# A nanobody against an alpha galactosidase beta sandwich protein

The target was an alpha galactosidase C-terminal beta sandwich domain-containing protein from a Bryobacterales bacterium.

Target sequence: MLIVAALLAALNSSASPCALAQWAMGRGEKPAVLDIAVMQVEERGAGPARLAWQDPDVEIWVRPLDDGETALMLVNRAKRPVSADVIWRELGLGEKRAILRVFDVLKRKNLGKVHGGFAHRLEAGSCALFRLEP

Starting nanobody, numbered sequentially: QVQLVESGGGLVQPGGSLRLSCAASGFTLSDADMYWVRQAPGKGPEWLSHMSPDGSKIKYTDSVKGRFTISRDNAKNTLYLQMNSLKPDDTAVYYCVAFFPSDDQTEYWGQGTQVTVSS

Co-folded model of the target and the binder:
Amino acid sequence: MLIVAALLAALNSSASPCALAQWAMGRGEKPAVLDIAVMQVEERGAGPARLAWQDPDVEIWVRPLDDGETALMLVNRAKRPVSADVIWRELGLGEKRAILRVFDVLKRKNLGKVHGGFAHRLEAGSCALFRLEP
Amino acid sequence: QVQLVESGGGLVQPGGSLRLSCAASGFTLSDADMYWVRQAPGKGPEWLSHMSPDGSKIKYTDSVKGRFTISRDNAKNTLYLQMNSLKPDDTAVYYCVAFFPSDDQTEYWGQGTQVTVSS
């Protein structure tokens, strides 16, 4: 019972998607929640995050991870939902028709092999975090 | 069925040492990312150390670097945390965590073992 109560307290604590994603990218303060998938991205960092692309609504950040992987953060700065277009070549993540295996870290989903890039819908002021595996 | 069982916690004086064990069953340690995580009273949980599946990459959080050492014994399927130069701030419940980053990024936790550092 005590072990279950401690685990329930940890699971019931949550940080915003942006707080989690920023911390995983080596930016911002460590959140109070325990999310192993996000922690793995944070601790695997092999260098600083960089702003790889932006327009008035969307920022796309990339951070090198060990083993040649990349952390990808999408930020919606708008006060409305937007669709962010992620394109490998524009982010410096491949030459031509690069294929990356994409993991949605916050939703804990394997999106499989993705050719060239993908579109992702973001709620107003929200963030998304992905791990990209060559 | 994946199970993790921590042991080796207890009461120790400041400056002392303890070795924690995490016996794994239902999987082989070389199939997972292994973590040591602790939770101090009234604080959020904190990851301490990580060992990659093949054992080749080991990382520590800053507060334990140089004092704590993660290791494993593949024959016993057991993960260890050697804790030296213990401080009162190290008082916490210590958890062993197995993380499988493929597919849907599943995780498994042990029950935890209490470490108390006090005079």
């Amino acid at each position: 019972m005590l072990i279950v109560a401690a685990l329930l307290a940890a699971l019931n604590s949550s940080a915003s998607p942006c707080a989690l994603a920023q911390w995983a990218m080596g930016r911002g303060e460590k959140p109070a929640v325990l999310d192993i998938a996000v922690m793995q991205v944070e601790e695997r960092g092999a260098g600083p995050a960089r702003l790889a692309w932006q327009d008035p609504d969307v920022e796309i950040w990339v951070r090198p991870l060990d083993d040649g992987e990349t952390a990808l953060m999408l930020v919606n700065r708008a006060k409305r939902p937007v669709s962010a277009d992620v394109i490998w070549r524009e982010l410096g993540l491949g030459e031509k028709r690069a294929i990356l295996r994409v993991f949605d870290v916050l939703k804990r989903k394997n999106l499989g092999k993705v050719h060239g890039g993908f579109a992702h819908r973001l709620e107003a002021g929200s963030c998304a975090l992905f791990r990209l595996e060559p | 069925q994946v199970q993790l069982v921590e042991s080796g916690g207890g009461l120790v004086q400041p400056g002392g040492s303890l070795r924690l064990s995490c016996a794994a069953s239902g999987f082989t340690l070389s199939d997972a990312d292994m973590y040591w995580v602790r939770q101090a009273p009234g604080k959020g949980p904190e990851w301490l150390s990580h060992m990659s599946p093949d054992g080749s990459k080991i990382k520590y959080t800053d507060s334990v670097k140089g004092r704590f050492t993660i290791s494993r014994d593949n024959a016993k399927n057991t993960l260890y945390l050697q804790m030296n130069s213990l401080k009162p701030d190290d008082t916490a419940v210590y958890y062993c965590v197995a993380f499988f980053p493929s597919d849907d990024q599943t995780e498994y936790w042990g029950q935890g073992t209490q470490v108390t550092v006090s005079s």

All structures and binding outcomes here were predicted by computation, not measured.

## The face of the target helix

The first design carried the swap F99A in the binder's CDR3, where F99 packed against I36, A37 and Q40 of a target helix. With alanine introduced, predicted binding was far looser. No reliable pose emerged, probably because a methyl group could not cover the surface the ring had occupied.

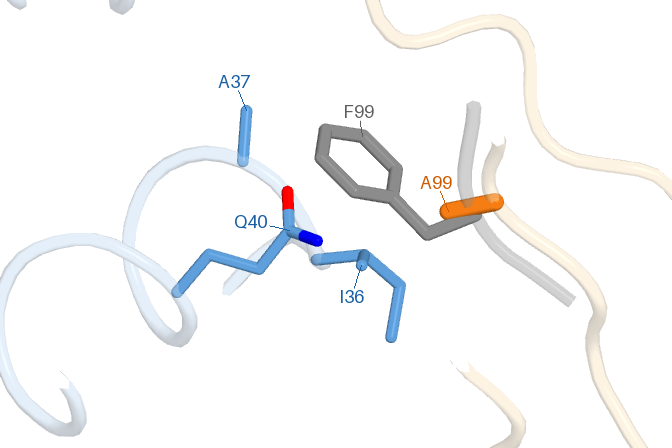
F99A beside target I36, A37 and Q40, with the old side chain gray, the new one orange and target residues blue. The close-ups each come from a single predicted structure, whose polar contacts are dashed; the text counts only contacts that most of the models share.

F99H exchanged the same helix-packing ring for an imidazole. Relative to the best design so far, still the starting one, this sharply reduced predicted binding. The complex could not be modelled with confidence, suggesting that a smaller, more polar ring suited this patch poorly.

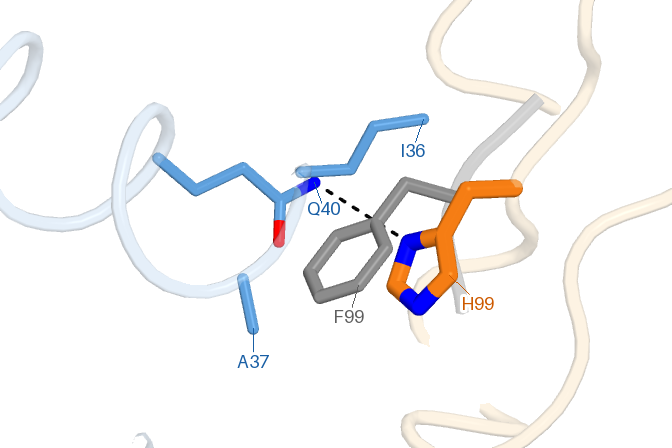
F99H beside target I36, A37 and Q40.

The next design combined Y35N, Q105H and E107Y. Binder Y35 had packed on target I36, Q40 and E43, hydrogen bonding to E43. Binder Q105 had lain against target R108, with hydrogen bonds to it and the target's D104 backbone, while binder E107 touched target I36 and formed a salt bridge with R108. The variant lost much of its predicted affinity. It had no dependable pose, and the swaps' effects could not be separated.

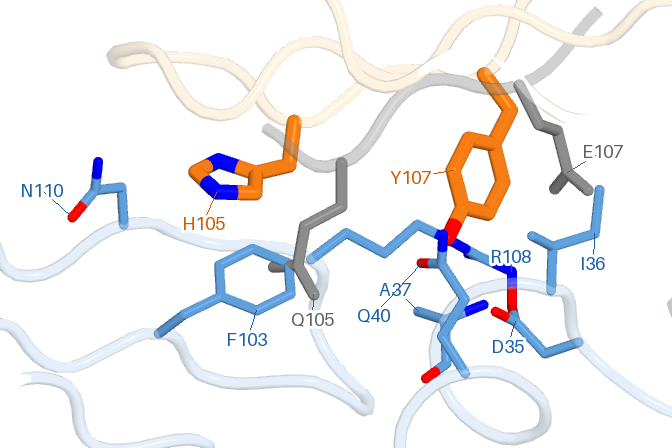
E107Y and Q105H near target I36, F103, R108 and N110.

## CDR2 and the flanking contacts

K57R altered a CDR2 lysine that formed a salt bridge with target D67. Predicted binding was flat. The arginine bridged to both D66 and D67 of the target and packed on D66, but a positive charge of either kind seemed sufficient here. The swap was not kept.

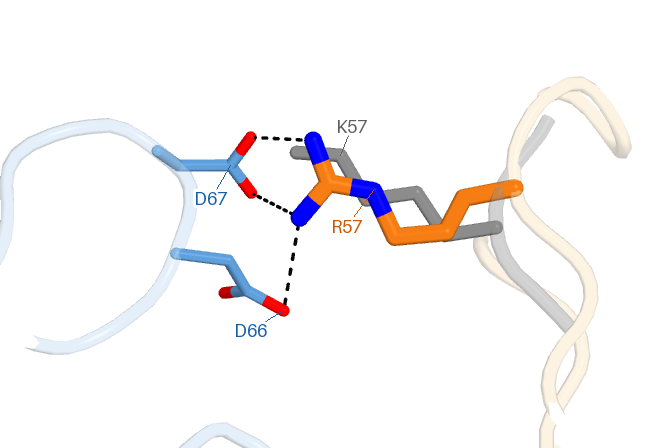
K57R beside target D66 and D67.

P101L replaced a CDR3 proline whose backbone hydrogen bonded to target R131. It rendered the binder far less sticky in the prediction. No clear pose remained. Leucine could make the same backbone bond, so its greasy bulk beside a charged residue may have been the difficulty.

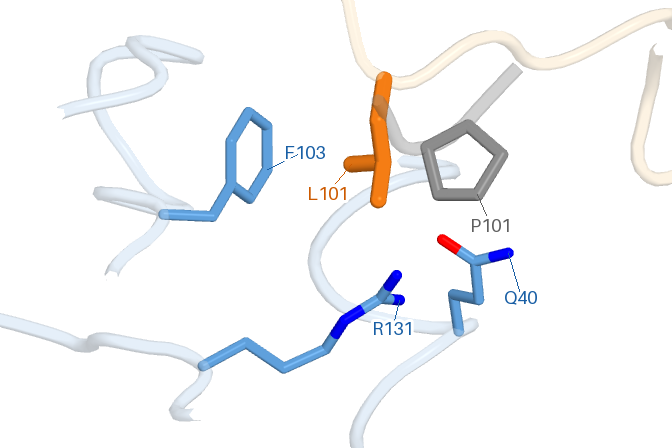
P101L near target Q40, F103 and R131.

E107Y was then tested alone, replacing the glutamate that met target I36 and R108. Once tyrosine was introduced, modelled binding became much looser. The binder found no convincing placement, plausibly because a bulky neutral ring could neither fit the space nor balance the arginine's charge.

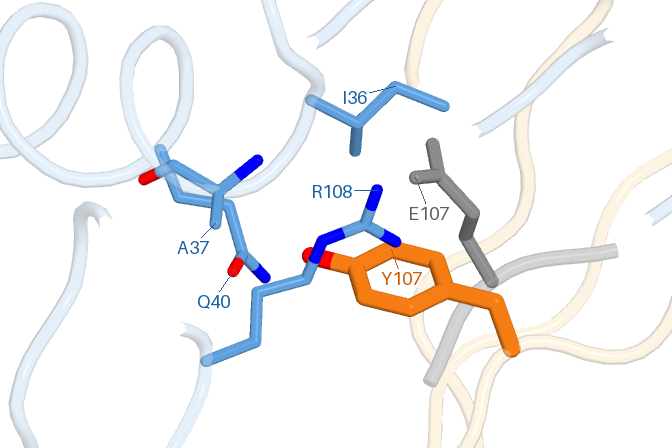
E107Y near target I36, A37, Q40 and R108.

Another design joined D33N, Y35V and K59T. Binder D33 had hydrogen bonded to target Q40, and binder Y35 had rested on the helix. Binder K59 had hydrogen bonded to the target's E43 backbone and paired with its D66. Together the swaps greatly reduced predicted binding. No pose was trustworthy; shortening the side chains around target E43 may have contributed.

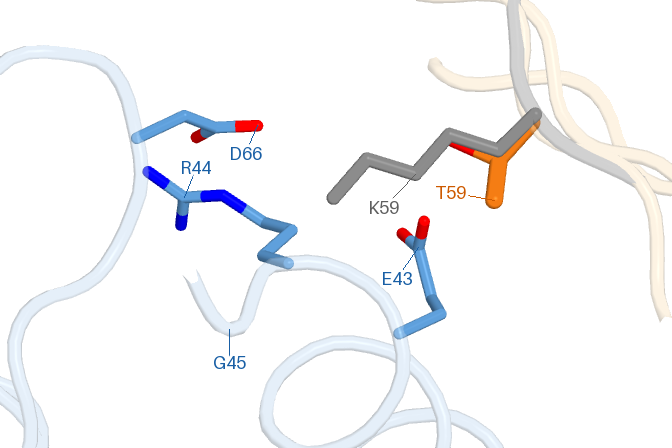
K59T laid onto the earlier design's pose, near target E43, R44 and D66.

Y35N, K59H and V97A changed the same binder tyrosine and lysine, along with a valine that packed on target I36. This variant was predicted to lose affinity heavily, and its pose was unresolved. Every swap shortened a contacting side chain, but none could be blamed individually.

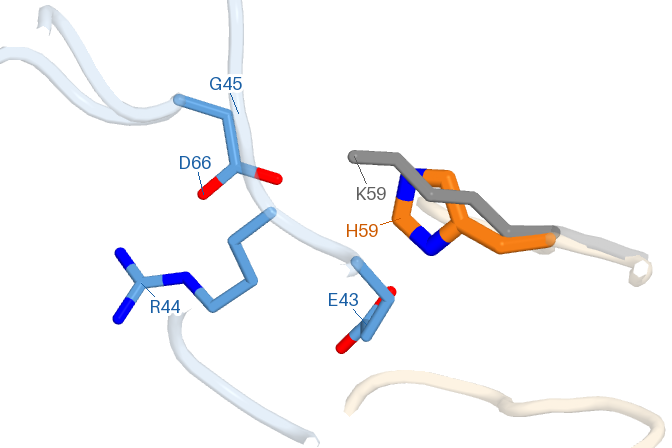
K59H laid onto the earlier design's pose, near target E43, R44 and D66.

## CDR3 along the target strands

E107D shortened the binder acid that touched target I36 and paired with target R108. Predicted binding was up, and this became the best design so far. Aspartate kept both contacts. Elsewhere, binder K59 gained a salt bridge with target E43, and binder W109 left target L34. The shorter acid may have seated the loop better, although the local contacts did not explain the gain.

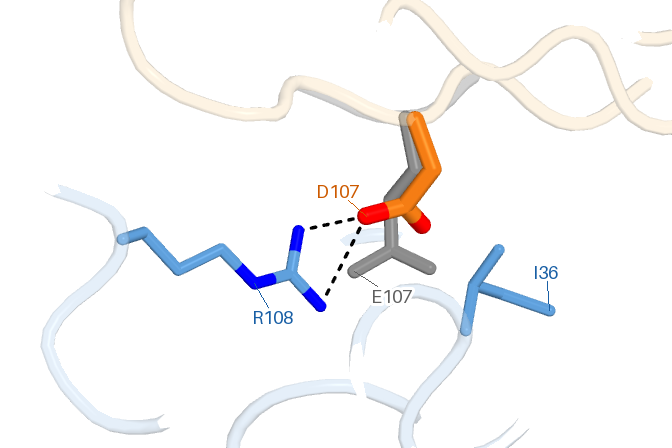
E107D beside target I36 and R108.

With D107 carried forward, Q105N shortened the binder glutamine that lay along target R108 and reached the target's D104 backbone. The swap made the modelled binder much less sticky. No firm pose survived, suggesting that the amide needed glutamine's full reach.

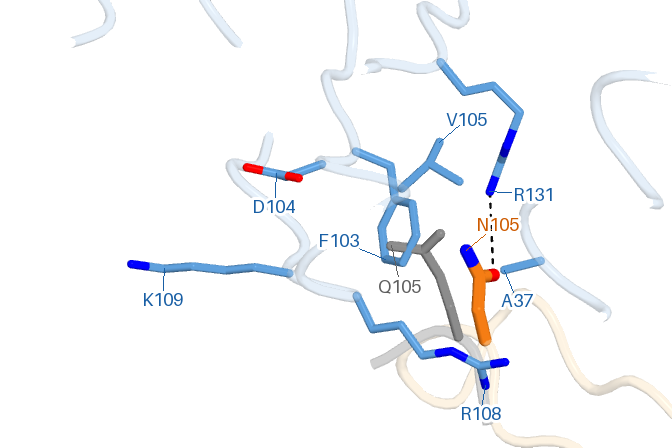
Q105N near target F103, D104, R108 and K109.

S30T, F99K and P101L came together next. Binder S30 had no steady contact, F99 covered the target helix, and the P101 backbone bonded to target R131. Introducing them gave far looser predicted binding. The pose was uncertain. P101L had already been damaging alone, and a charged lysine was probably a poor substitute for the ring.

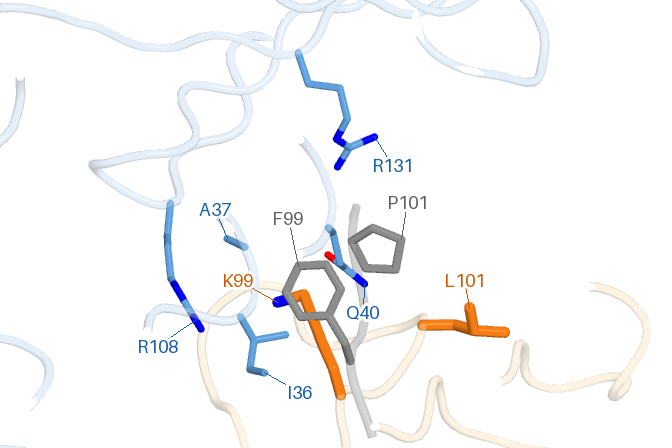
F99K and P101L near target I36, Q40, R108 and R131.

The following design combined P101L, D103L and Y108F. Binder P101 had bonded to target R131, binder D103 had shared a backbone hydrogen bond with target N110, and binder Y108 had no lasting contact. The combination severely reduced predicted binding, leaving no credible pose. Since P101L might account for that, little was learned about the other swaps.

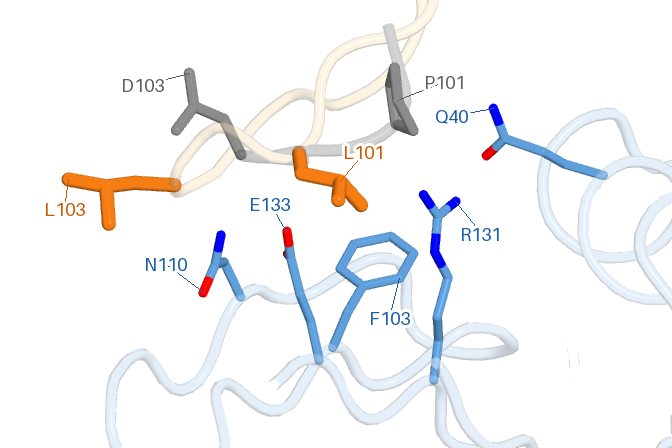
P101L and D103L near target F103, N110 and R131.

## Around target I36 and Q40

F99I, P101Q and D103Y replaced the binder's helix-packing ring and the residues whose backbones bonded to target R131 and N110. The variant lost predicted affinity. Binder I99 still packed on target I36 and Q40 but missed A37, Q101 hydrogen bonded to target R131, and Y103 only grazed target N110. The pose shifted, and binder D33 lost its bond to target Q40. Thinner helix coverage and the lost backbone pairing may both have mattered.

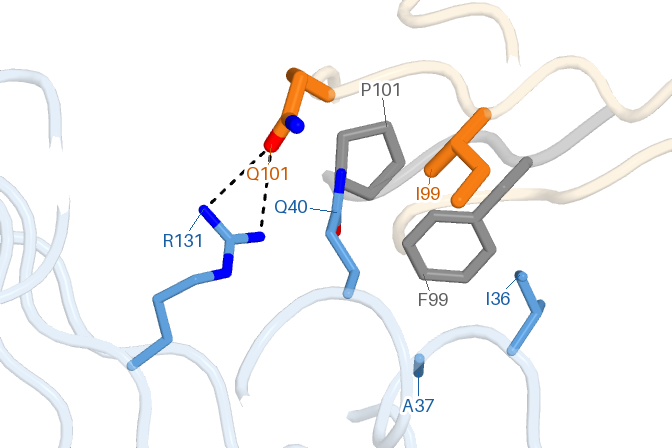
F99I and P101Q beside target I36, A37, Q40 and R131.

F99G removed the binder side chain that covered target I36, A37 and Q40. Predicted binding was sharply down. As with alanine, no reliable pose formed, consistent with a need for bulk here.

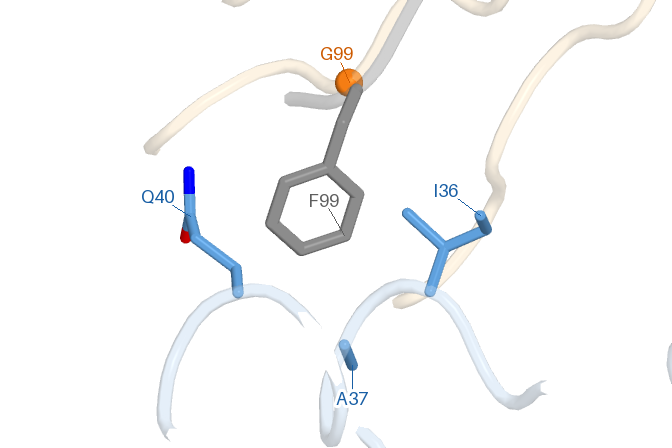
F99G laid onto the earlier design's pose, beside target I36, A37 and Q40.

Y35H, K57R and F99Y formed the next design. In the best design so far, binder Y35 packed on target M39, Q40 and E43 and hydrogen bonded to E43. Binder K57 paired with target D67, and F99 lay on the helix. The swaps rendered the binder stickier in the prediction, and all were carried forward. Binder H35 hydrogen bonded to target Q40, R57 paired with target D66, and Y99 preserved the ring's contacts. Binder V97 and W109 left target I36, while W47 gained target L34. K57R alone had been neutral earlier, hinting at the ring swaps, but neither was isolated.

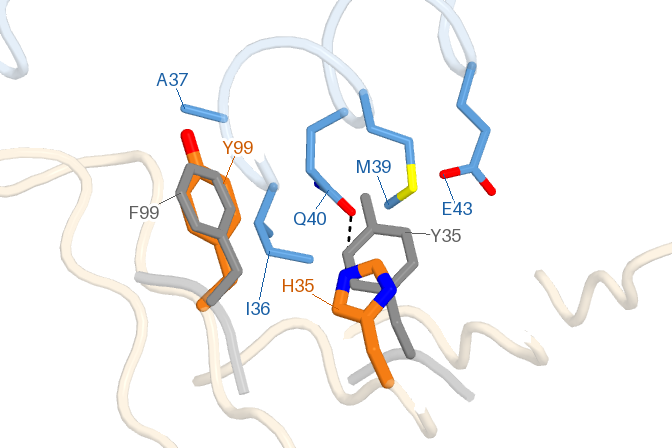
F99Y and Y35H beside target I36, A37, M39, Q40 and E43.

## Around target R108 and R131

D33L, S102M and Q105I followed. Binder D33 had packed on and bonded to target Q40, and S102 had brushed target F103 and R131. Binder Q105 had hydrogen bonded to target D104, R108 and K109. With these swaps introduced, predicted binding was far looser. No pose was dependable, perhaps because hydrophobic side chains could not replace those polar bonds.

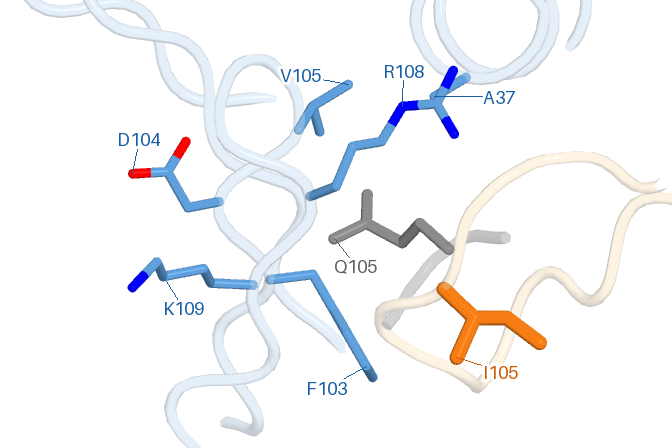
Q105I laid onto the earlier design's pose, near target F103, D104, R108 and K109.

D107V replaced the binder aspartate that touched target I36 and paired with target R108. Relative to the best design so far, it reduced predicted binding. Valine kept the packing but lost the salt bridge, suggesting that the charge itself was valuable.

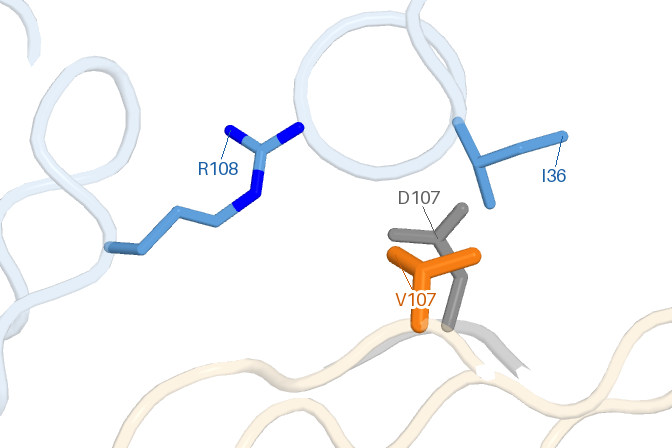
D107V beside target I36 and R108.

P101D placed an acid at the binder proline whose backbone bonded to target R131. The variant gained predicted affinity and was kept. Aspartate formed a salt bridge with R131, packed on target F103 and hydrogen bonded through its backbone to target N110. Binder D104 also bonded to the N110 backbone, and binder H35 packed on target I36 and Q40. Complementing the arginine's charge, which leucine could not do, was the likely benefit.

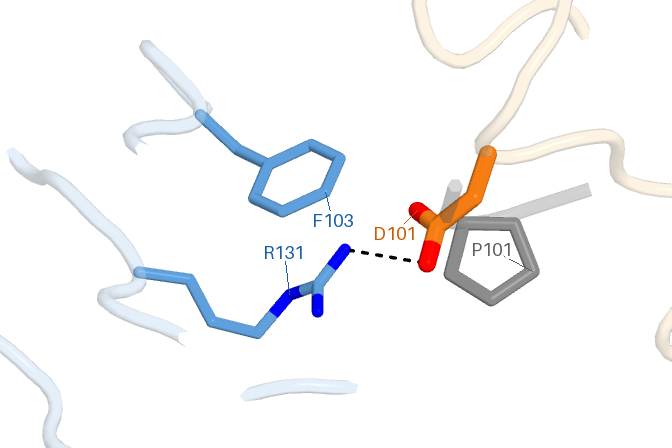
P101D beside target F103 and R131.

## The whole interface

The best design overall carried Y35H, K57R, F99Y, P101D and E107D. It had a confidently modelled interface and was predicted to bind far better than the start.

Final sequence: QVQLVESGGGLVQPGGSLRLSCAASGFTLSDADMHWVRQAPGKGPEWLSHMSPDGSRIKYTDSVKGRFTISRDNAKNTLYLQMNSLKPDDTAVYYCVAYFDSDDQTDYWGQGTQVTVSS

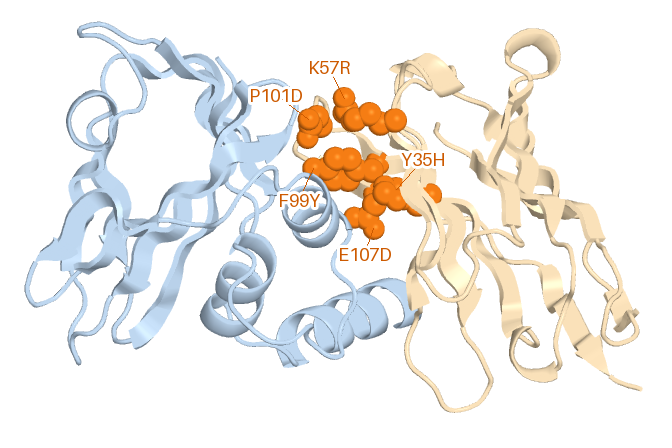
The final complex, with the target pale blue, the binder pale orange and the side chains that differ from the start as orange spheres.

On the target helix, the predictions favored a large aromatic ring, phenylalanine or tyrosine, at binder position 99, covering target I36, A37 and Q40. Histidine was accommodated at binder position 35, bonding to Q40. Binder H50 and K59 met target E43, and lysine or arginine at binder position 57 faced the target's D66 and D67. Framework residues V37, P45 and W47 covered target L34, though they were never varied.

On the target strands, the predictions favored aspartates at binder positions 101 and 107, opposite target R131 and R108, with glutamine retained at binder position 105. They disfavored glycine, alanine or histidine at binder position 99, leucine at 101, asparagine at 105, and tyrosine or valine in place of the acid at 107.